Minibinder variants against a bacterial ABM domain-containing protein

The target is an ABM domain-containing protein from bacteria. Its binding site is a mostly helical surface that mixes nonpolar side chains and glycines with polar and acidic residues.

Target sequence: MKDQEITVVYKWTAKAEKGNELKAIYEQVEKQMKENEPGALRVDCFFNESTGVLLVLDLFKDSDALGFHLGTTAAGHFPELLQIAQPGPFLFCGEVPEQLQQAAIGMGLDATFAPKAFGFERSIV

Starting binder, 65 residues: SKAEMAKEGVDKMIDYLDKEHGIRPSEEDYKEFLKALEDNKDDPTAMGVAMLDMLRKLLEKLRAQ

This is the structural model for those sequences.
């Protein structure tokens, strides 16, 4: 089941004096993902105060969970984010459908796509 | 529904761009988007594609200002 998961690692770099606003918007993004997106399995946000960089890790159950996120929560916030921060790069890890890859490239995202080659996960039991 | 949530997301995006920049999609592009949501209501991947296509069109309008 986990071989369908998609991880997206990406950043937003706040424009001058916009770091607090960027964090506030992403608190709303996280809240909406938690409330509305059961296929969003993990969201971690890391912020560097001195650089204004927000690093985000999203883990999605599968490509449908990613598509749903893009069509709902992301859509509601993306233009507002563009006003206050520079997007990218976006690193998509896993099996992302070709049509979704082409759409991201077509809108000009700095995106990289790679399917899983190998790896492991350690469980503590 | 998933299609209604996607419509709400795009409507938020449009309202923001209209308020801040006076940018709205053409009636034709908005109708095309709504049709894509209805045709793909059980395909969230396709809904994500439709959203990215709408966002691309709106950003093209913004850059043209």
């Amino acid at each position: 089941m986990k071989d369908q998961e998609i991880t997206v690692v990406y950043k937003w770099t706040a424009k001058a004096e916009k770091g607090n606003e960027l964090k506030a918007i992403y608190e709303q993004v996280e809240k909406q993902m938690k409330e509305n997106e059961p296929g969003a399995l993990r969201v971690d946000c890391f912020f560097n105060e001195s650089t204004g960089v927000l690093l985000v890790l999203d883990l999605f159950k599968d490509s449908d969970a990613l598509g749903f996120h893009l069509g709902t929560t992301a859509a509601g916030h993306f233009p507002e984010l563009l006003q206050i921060a520079q997007p990218g790069p976006f690193l998509f890890c896993g099996e992302v459908p070709e049509q979704l890859q082409q759409a991201a490239i077509g809108m000009g995202l700095d995106a990289t796509f790679a399917p899983k080659a190998f790896g492991f996960e350690r469980s503590i039991v | 529904s998933k299609a209604e949530m996607a419509k709400e997301g795009v409507d938020k995006m449009i309202d923001y761009l209209d308020k801040e920049h006076g940018i709205r999609p053409s009636e034709e592009d908005y109708k095309e988007f709504l049709k894509a949501l209805e045709d793909n209501k059980d395909d969230p991947t396709a809904m994500g594609v439709a959203m990215l296509d709408m966002l691309r069109k709106l950003l093209e309008k913004l850059r043209a200002q």

Binder helix 1 lies along target F68, P79 and Q83, while helix 3 runs from target D64 and P97 past L70 and A103 to F78, L82 and M107. All structures and binding outcomes here are predicted, not measured. Each variant carries one or more replacements in the binder and is built on and compared with the baseline, the best design up to that point.

With D43E introduced, the binder's predicted affinity for the target rises. In the starting binder, loop residue D43 sits close to target D64, another negative charge. The longer glutamate hardly meets D64, which probably eases the repulsion. Binder G48 also gains a backbone hydrogen bond with target G67, and binder M51 reaches target A74. This variant becomes the baseline.

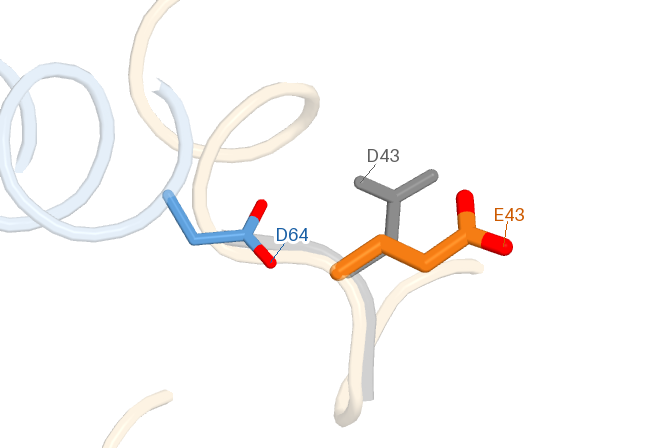
D43E beside target D64, with the old side chain in gray, the new one in orange and the target in blue. The close-ups each come from a single predicted structure, whose polar contacts are dashed; the text follows the consensus of the predictions, so the two can differ.

Introducing K2R lowers predicted affinity sharply. Lysine and arginine at this helix 1 position both rest against target F68, so the local contact does not explain the drop. Farther away, the hydrogen bond to target G67 and contacts with target A74 and A104 disappear, suggesting a shift in how helix 3 sits. The baseline keeps K2.

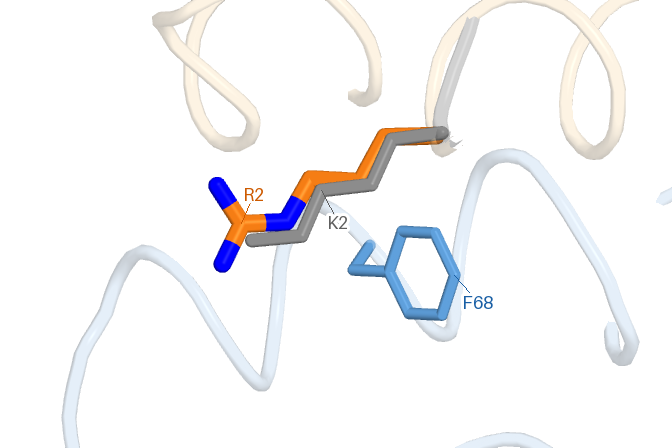
K2R beside target F68.

For M51F, predicted binding moves steeply downward. The helix 3 methionine lies against target L70, G71, A74 and A75. Phenylalanine keeps all but A74, and the binder also loses its hydrogen bond to target G67 and its contact with target A104. A rigid ring may be too bulky where the helices approach so closely. The replacement is dropped.

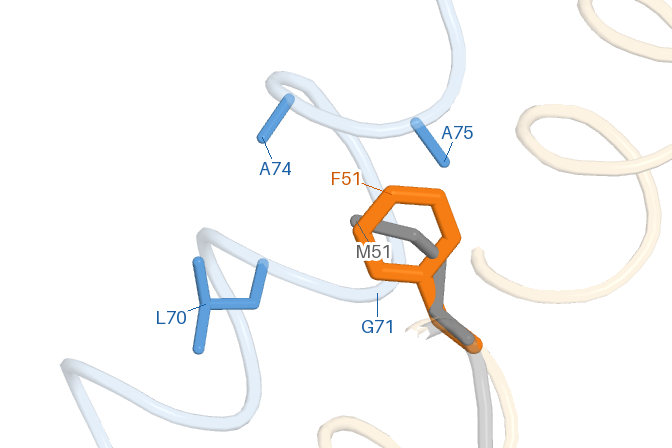
M51F with target L70, G71, A74 and A75.

The K2R/G9Y/L55M variant's affinity is estimated to be far lower than that of the baseline, which stays in place. Binder Y9 makes hydrogen bonds to target Q32 and N36 that glycine lacked, and M55 adds target A75 and P79 to the leucine's contacts. However, the bond to target G67 goes, as does some packing on target L70 and Q83. K2R alone does similar harm and may be responsible, though the effects are not separated here.

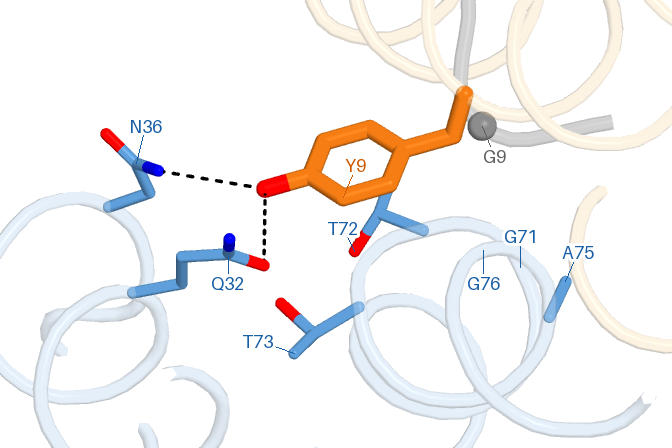
G9Y with target Q32, N36, T72, T73 and neighbors.

The complex bearing G48A is likely much looser than the baseline complex. In helix 3, binder G48 shares a backbone hydrogen bond with target G67, whereas alanine simply rests on it. Binder P44 loses target F68, T45 its bond to target S63, and M51 its contact with target L70. In this baseline the added methyl group seems to pry the helices apart, and glycine stays.

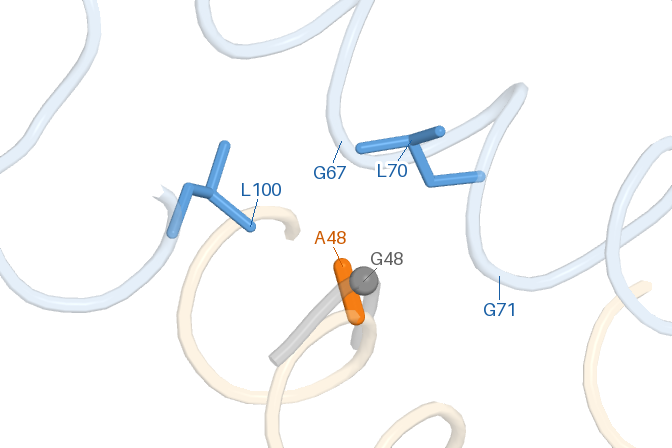
G48A with target G67, L70, G71 and L100.

With M51A introduced, modelled affinity rises. Alanine gives up the methionine's contacts with target L70, A74 and A75 and keeps only G71, while binder M13 picks up target A75. Taken with the phenylalanine result, this suggests that a small side chain lets helix 3 settle against the target better, even though it touches less. M51A joins D43E in the baseline.

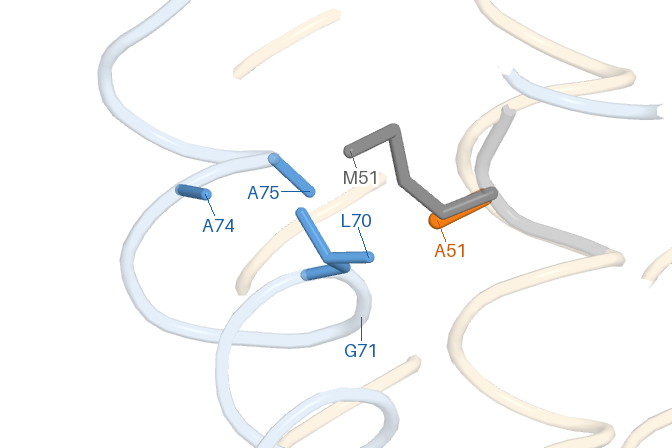
M51A with target L70, G71, A74 and A75.

Introducing A6V/M13A/T45V raises predicted affinity. Binder V6 packs against target G71 and T72, which alanine only grazed, and A13 keeps target P79 while releasing A75. Binder V45 gives up the threonine's hydrogen bonds to target S63 and D64 and sits against S63, P97, Q99 and L100. The bond to target G67 is lost too, so it is evidently dispensable. Better nonpolar fit may outweigh these losses, but no single replacement can be credited. All three enter the baseline.

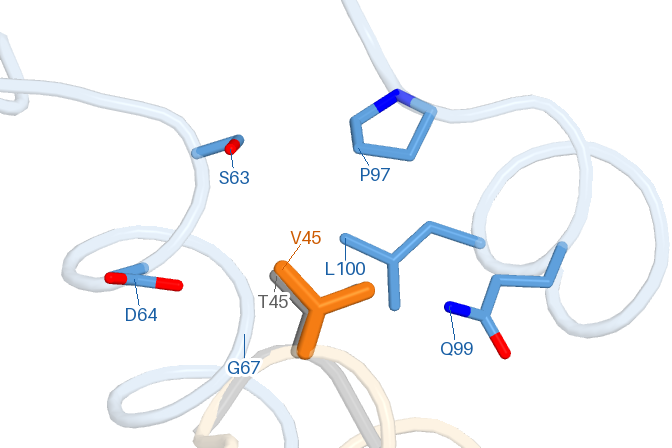
T45V with target S63, D64, G67, P97, Q99 and L100.

For L62Y, predicted binding shows no clear movement. The leucine, near the binder's C-terminus, only brushes target Q83, and tyrosine forms a hydrogen bond with it. Such a bond may gain little over bonds to water. The baseline keeps L62.

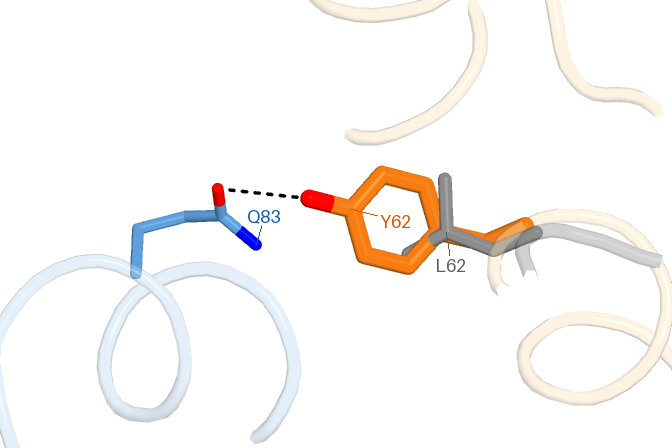
L62Y beside target Q83.

The L55Y variant's affinity is estimated to be lower than the baseline's. This helix 3 leucine meets a nonpolar patch of target F78, P79 and M107. Tyrosine keeps these and extends to target L82, but binder L59 loses both F78 and L82. The larger ring appears to displace a useful neighbor, and leucine is retained.

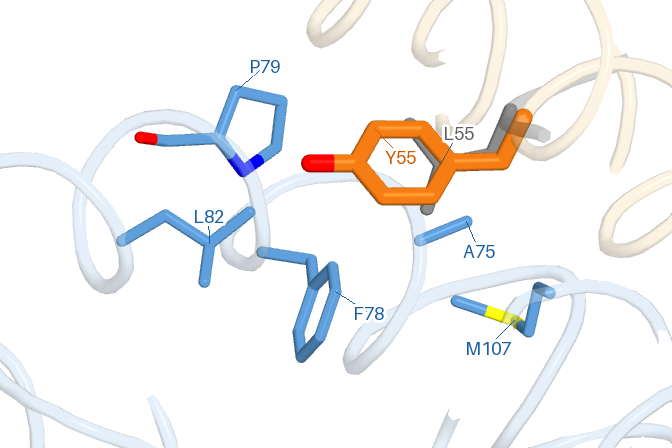
L55Y with target A75, F78, P79, L82 and M107.

The complex bearing G9H is likely about as tight as the baseline complex. Histidine leans on target T72, which the helix 1 glycine scarcely reaches, while binder K12 loses target G76. The two changes may cancel, and the baseline is unchanged.

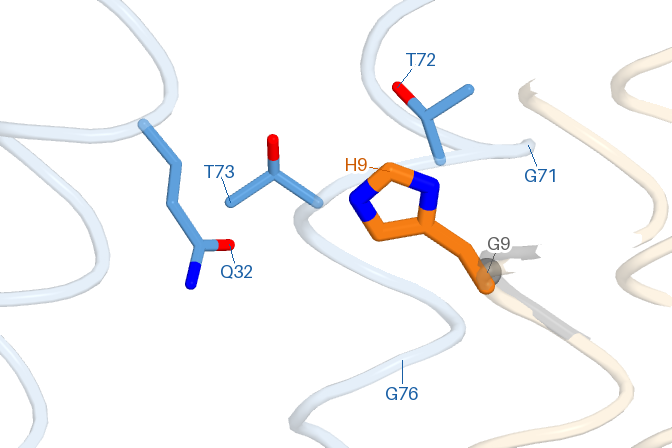
G9H with target Q32, G71, T72, T73 and G76.

With V49I introduced, computed affinity holds about steady. Both side chains reach from helix 3 to target Q99, L100 and A103, so the extra carbon finds no new partner, and binder V45 loses touch with Q99. Valine seems sufficient and stays.

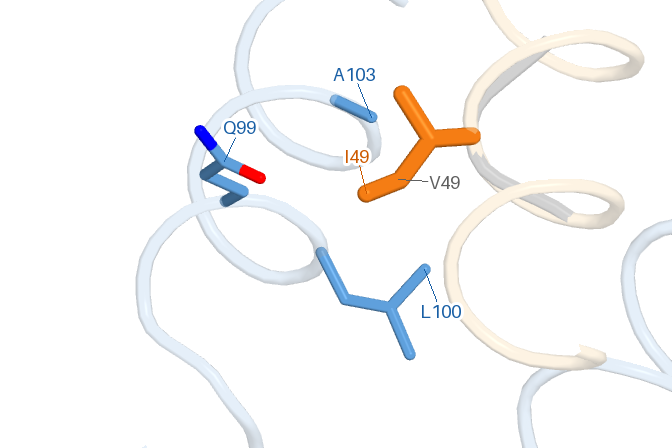
V49I with target Q99, L100 and A103.

Introducing Y16F/H21D/P44V leaves predicted affinity about where it is. Binder F16 keeps the tyrosine's contacts with target P79, E80 and Q83, and V44 keeps the proline's with target D64 and F68. Binder D21 loses the histidine's hydrogen bond to target Q83, but binder E20 forms one instead, which may compensate. None of the three is carried forward.

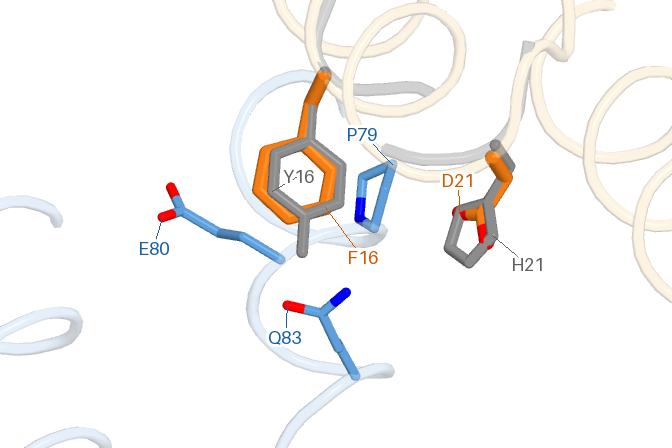
Y16F and H21D with target P79, E80 and Q83.

For P44A, expected binding stays roughly level. At the start of helix 3, alanine touches target D64 and F68 just as proline does, so the proline ring does not appear essential. The baseline keeps P44.

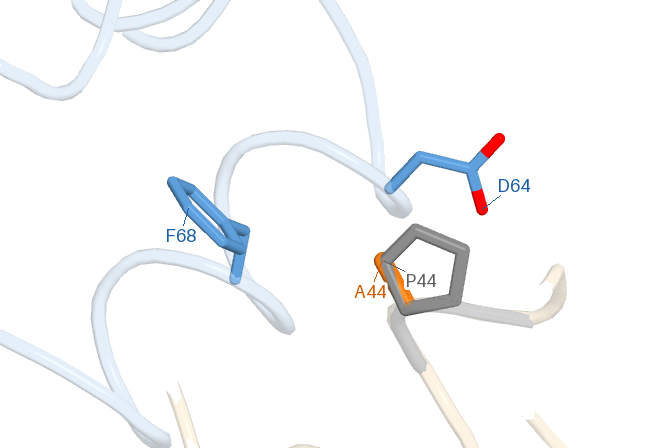
P44A with target D64 and F68.

The V10S/A13L/L59V variant's affinity is estimated to be far below the baseline's. Binder S10 loses the valine's light touch on target G71 and A75, and the shorter V59 keeps target L82 but not F78. Binder L13 meets target G76 as well as P79, while binder K12 loses G76 and Y16 loses target P79 and Q83. Crowding along helix 1 and thinner nonpolar packing could both contribute, but their shares are unknown. The variant is set aside.

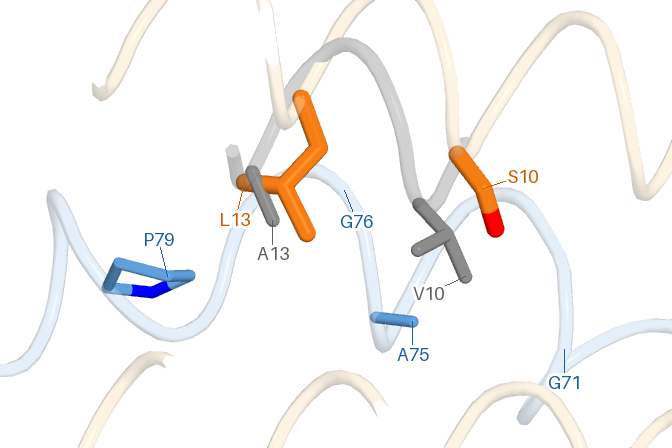
A13L and V10S with target G71, A75, G76 and P79.

The complex bearing M5E is likely little different in strength from the baseline complex. The helix 1 methionine touches target N36 and F68, and glutamate retains only F68, perhaps through the nonpolar part of its side chain. The N36 contact seems to matter little. Binder M5 remains.

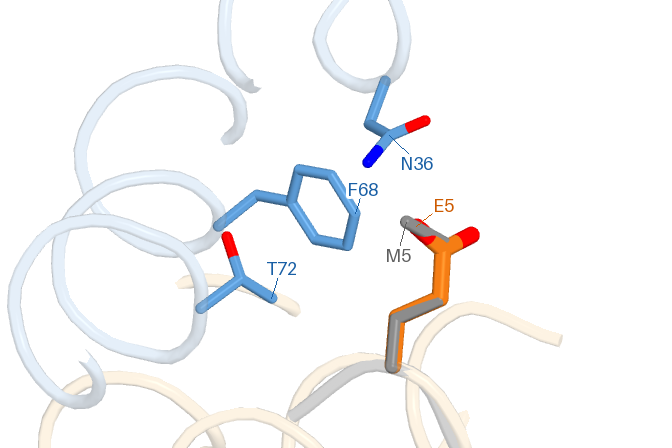
M5E with target N36, F68 and T72.

With G9A introduced, predicted affinity is essentially unchanged. The methyl group rests on target T72, where glycine makes only glancing contact. As with histidine, reaching T72 brings no evident benefit, and the baseline keeps glycine.

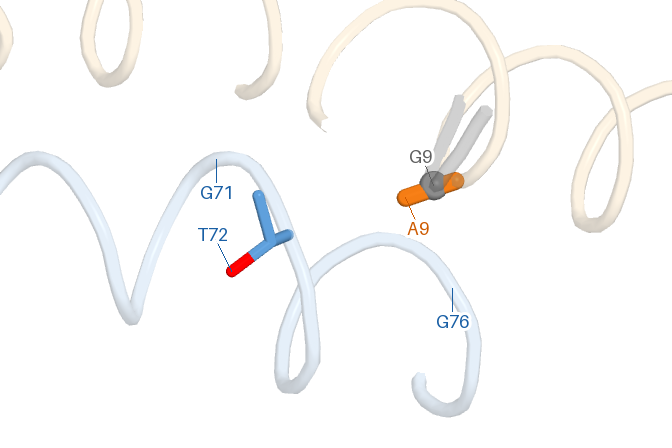
G9A with target G71, T72 and G76.

Introducing G9A/G48A/L52I roughly preserves modelled affinity. The alanines make firmer contact than the glycines with target T72 and G67, respectively, while binder I52 keeps target A103 and M107 but loses L70. Binder V49 and A51 shed contacts, and R56 gains target M107. G48A, so costly earlier, may be tolerated because this baseline already lacks the bond to G67 and has a smaller residue 51, although the accompanying replacements could also compensate. The baseline stands.

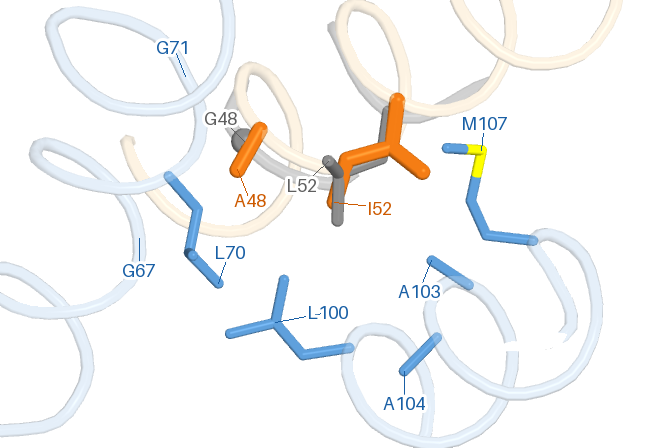
L52I and G48A with target G67, L70, A103, M107 and neighbors.

For D53N, predicted binding moves neither clearly up nor down. Aspartate and asparagine at this helix 3 position both just skim target A103, so the charge probably has little part in the interface. The replacement is not kept.

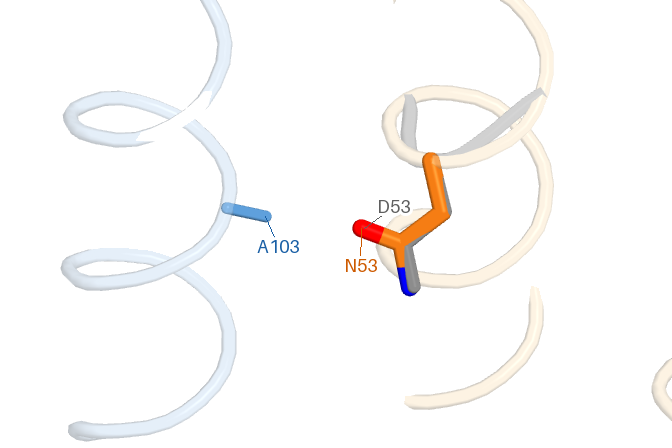
D53N beside target A103.

The G9Y variant's affinity is estimated to be close to the baseline's. Unlike glycine, tyrosine hydrogen-bonds to target Q32 and N36 and lies against T72, T73 and G76, but binder K12 loses G76. The new bonds may only repay the cost of shedding water. This hints that G9Y was not the main problem in K2R/G9Y/L55M, although that baseline differed. Glycine stays.

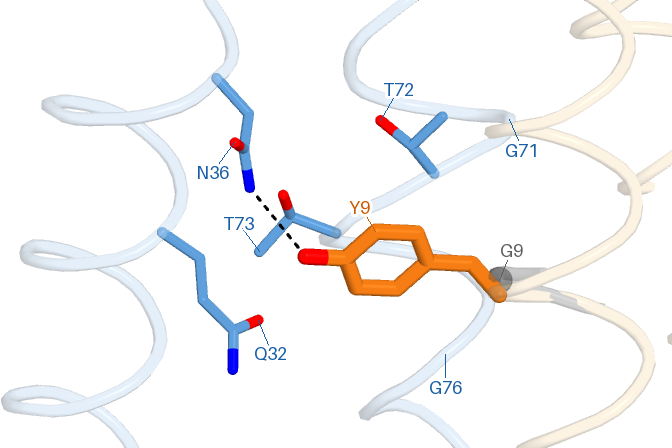
G9Y with target Q32, N36, G71, T72, T73 and G76.

The best design overall is A6V/M13A/D43E/T45V/M51A. It is predicted to bind far better than the starting binder, and its interface is modelled with confidence.

Final sequence: SKAEMVKEGVDKAIDYLDKEHGIRPSEEDYKEFLKALEDNKDEPVAMGVAALDMLRKLLEKLRAQ

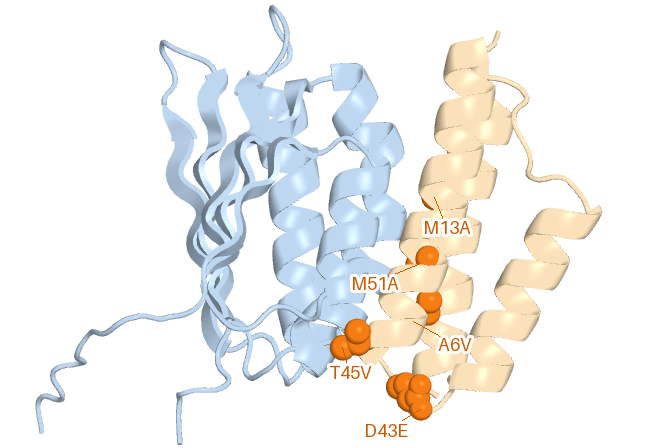
The whole final complex, with the target in pale blue, the binder in pale orange and side chains that differ from the start as orange spheres.

The predictions favor a binder that brings two helices close to this target with mostly small and medium nonpolar side chains. On helix 3, V45 and V49 cover the region around target Q99 and L100, and L52, L55 and L59 span target L70, F78, L82, A103 and M107. Small residues at binder 48 and 51 suit the approach to target G67 and G71, and glutamate is preferred to aspartate at binder 43, near target D64. On helix 1, K2 and M5 meet target F68, V6 meets target G71 and T72, and A13, L17 and an aromatic residue at 16 gather around target P79.

The predictions disfavor arginine at binder position 2, aromatic rings at 51 and 55, and the combination V10S/A13L/L59V, and they make alanine at 48 a risk that depends on its surroundings. Binder positions 5, 9, 44, 49, 53 and 62 tolerate the single replacements tried, and extra hydrogen bonds from 9 or 62 bring no computed gain. Close, uncrowded packing appears to count for more here than added contacts.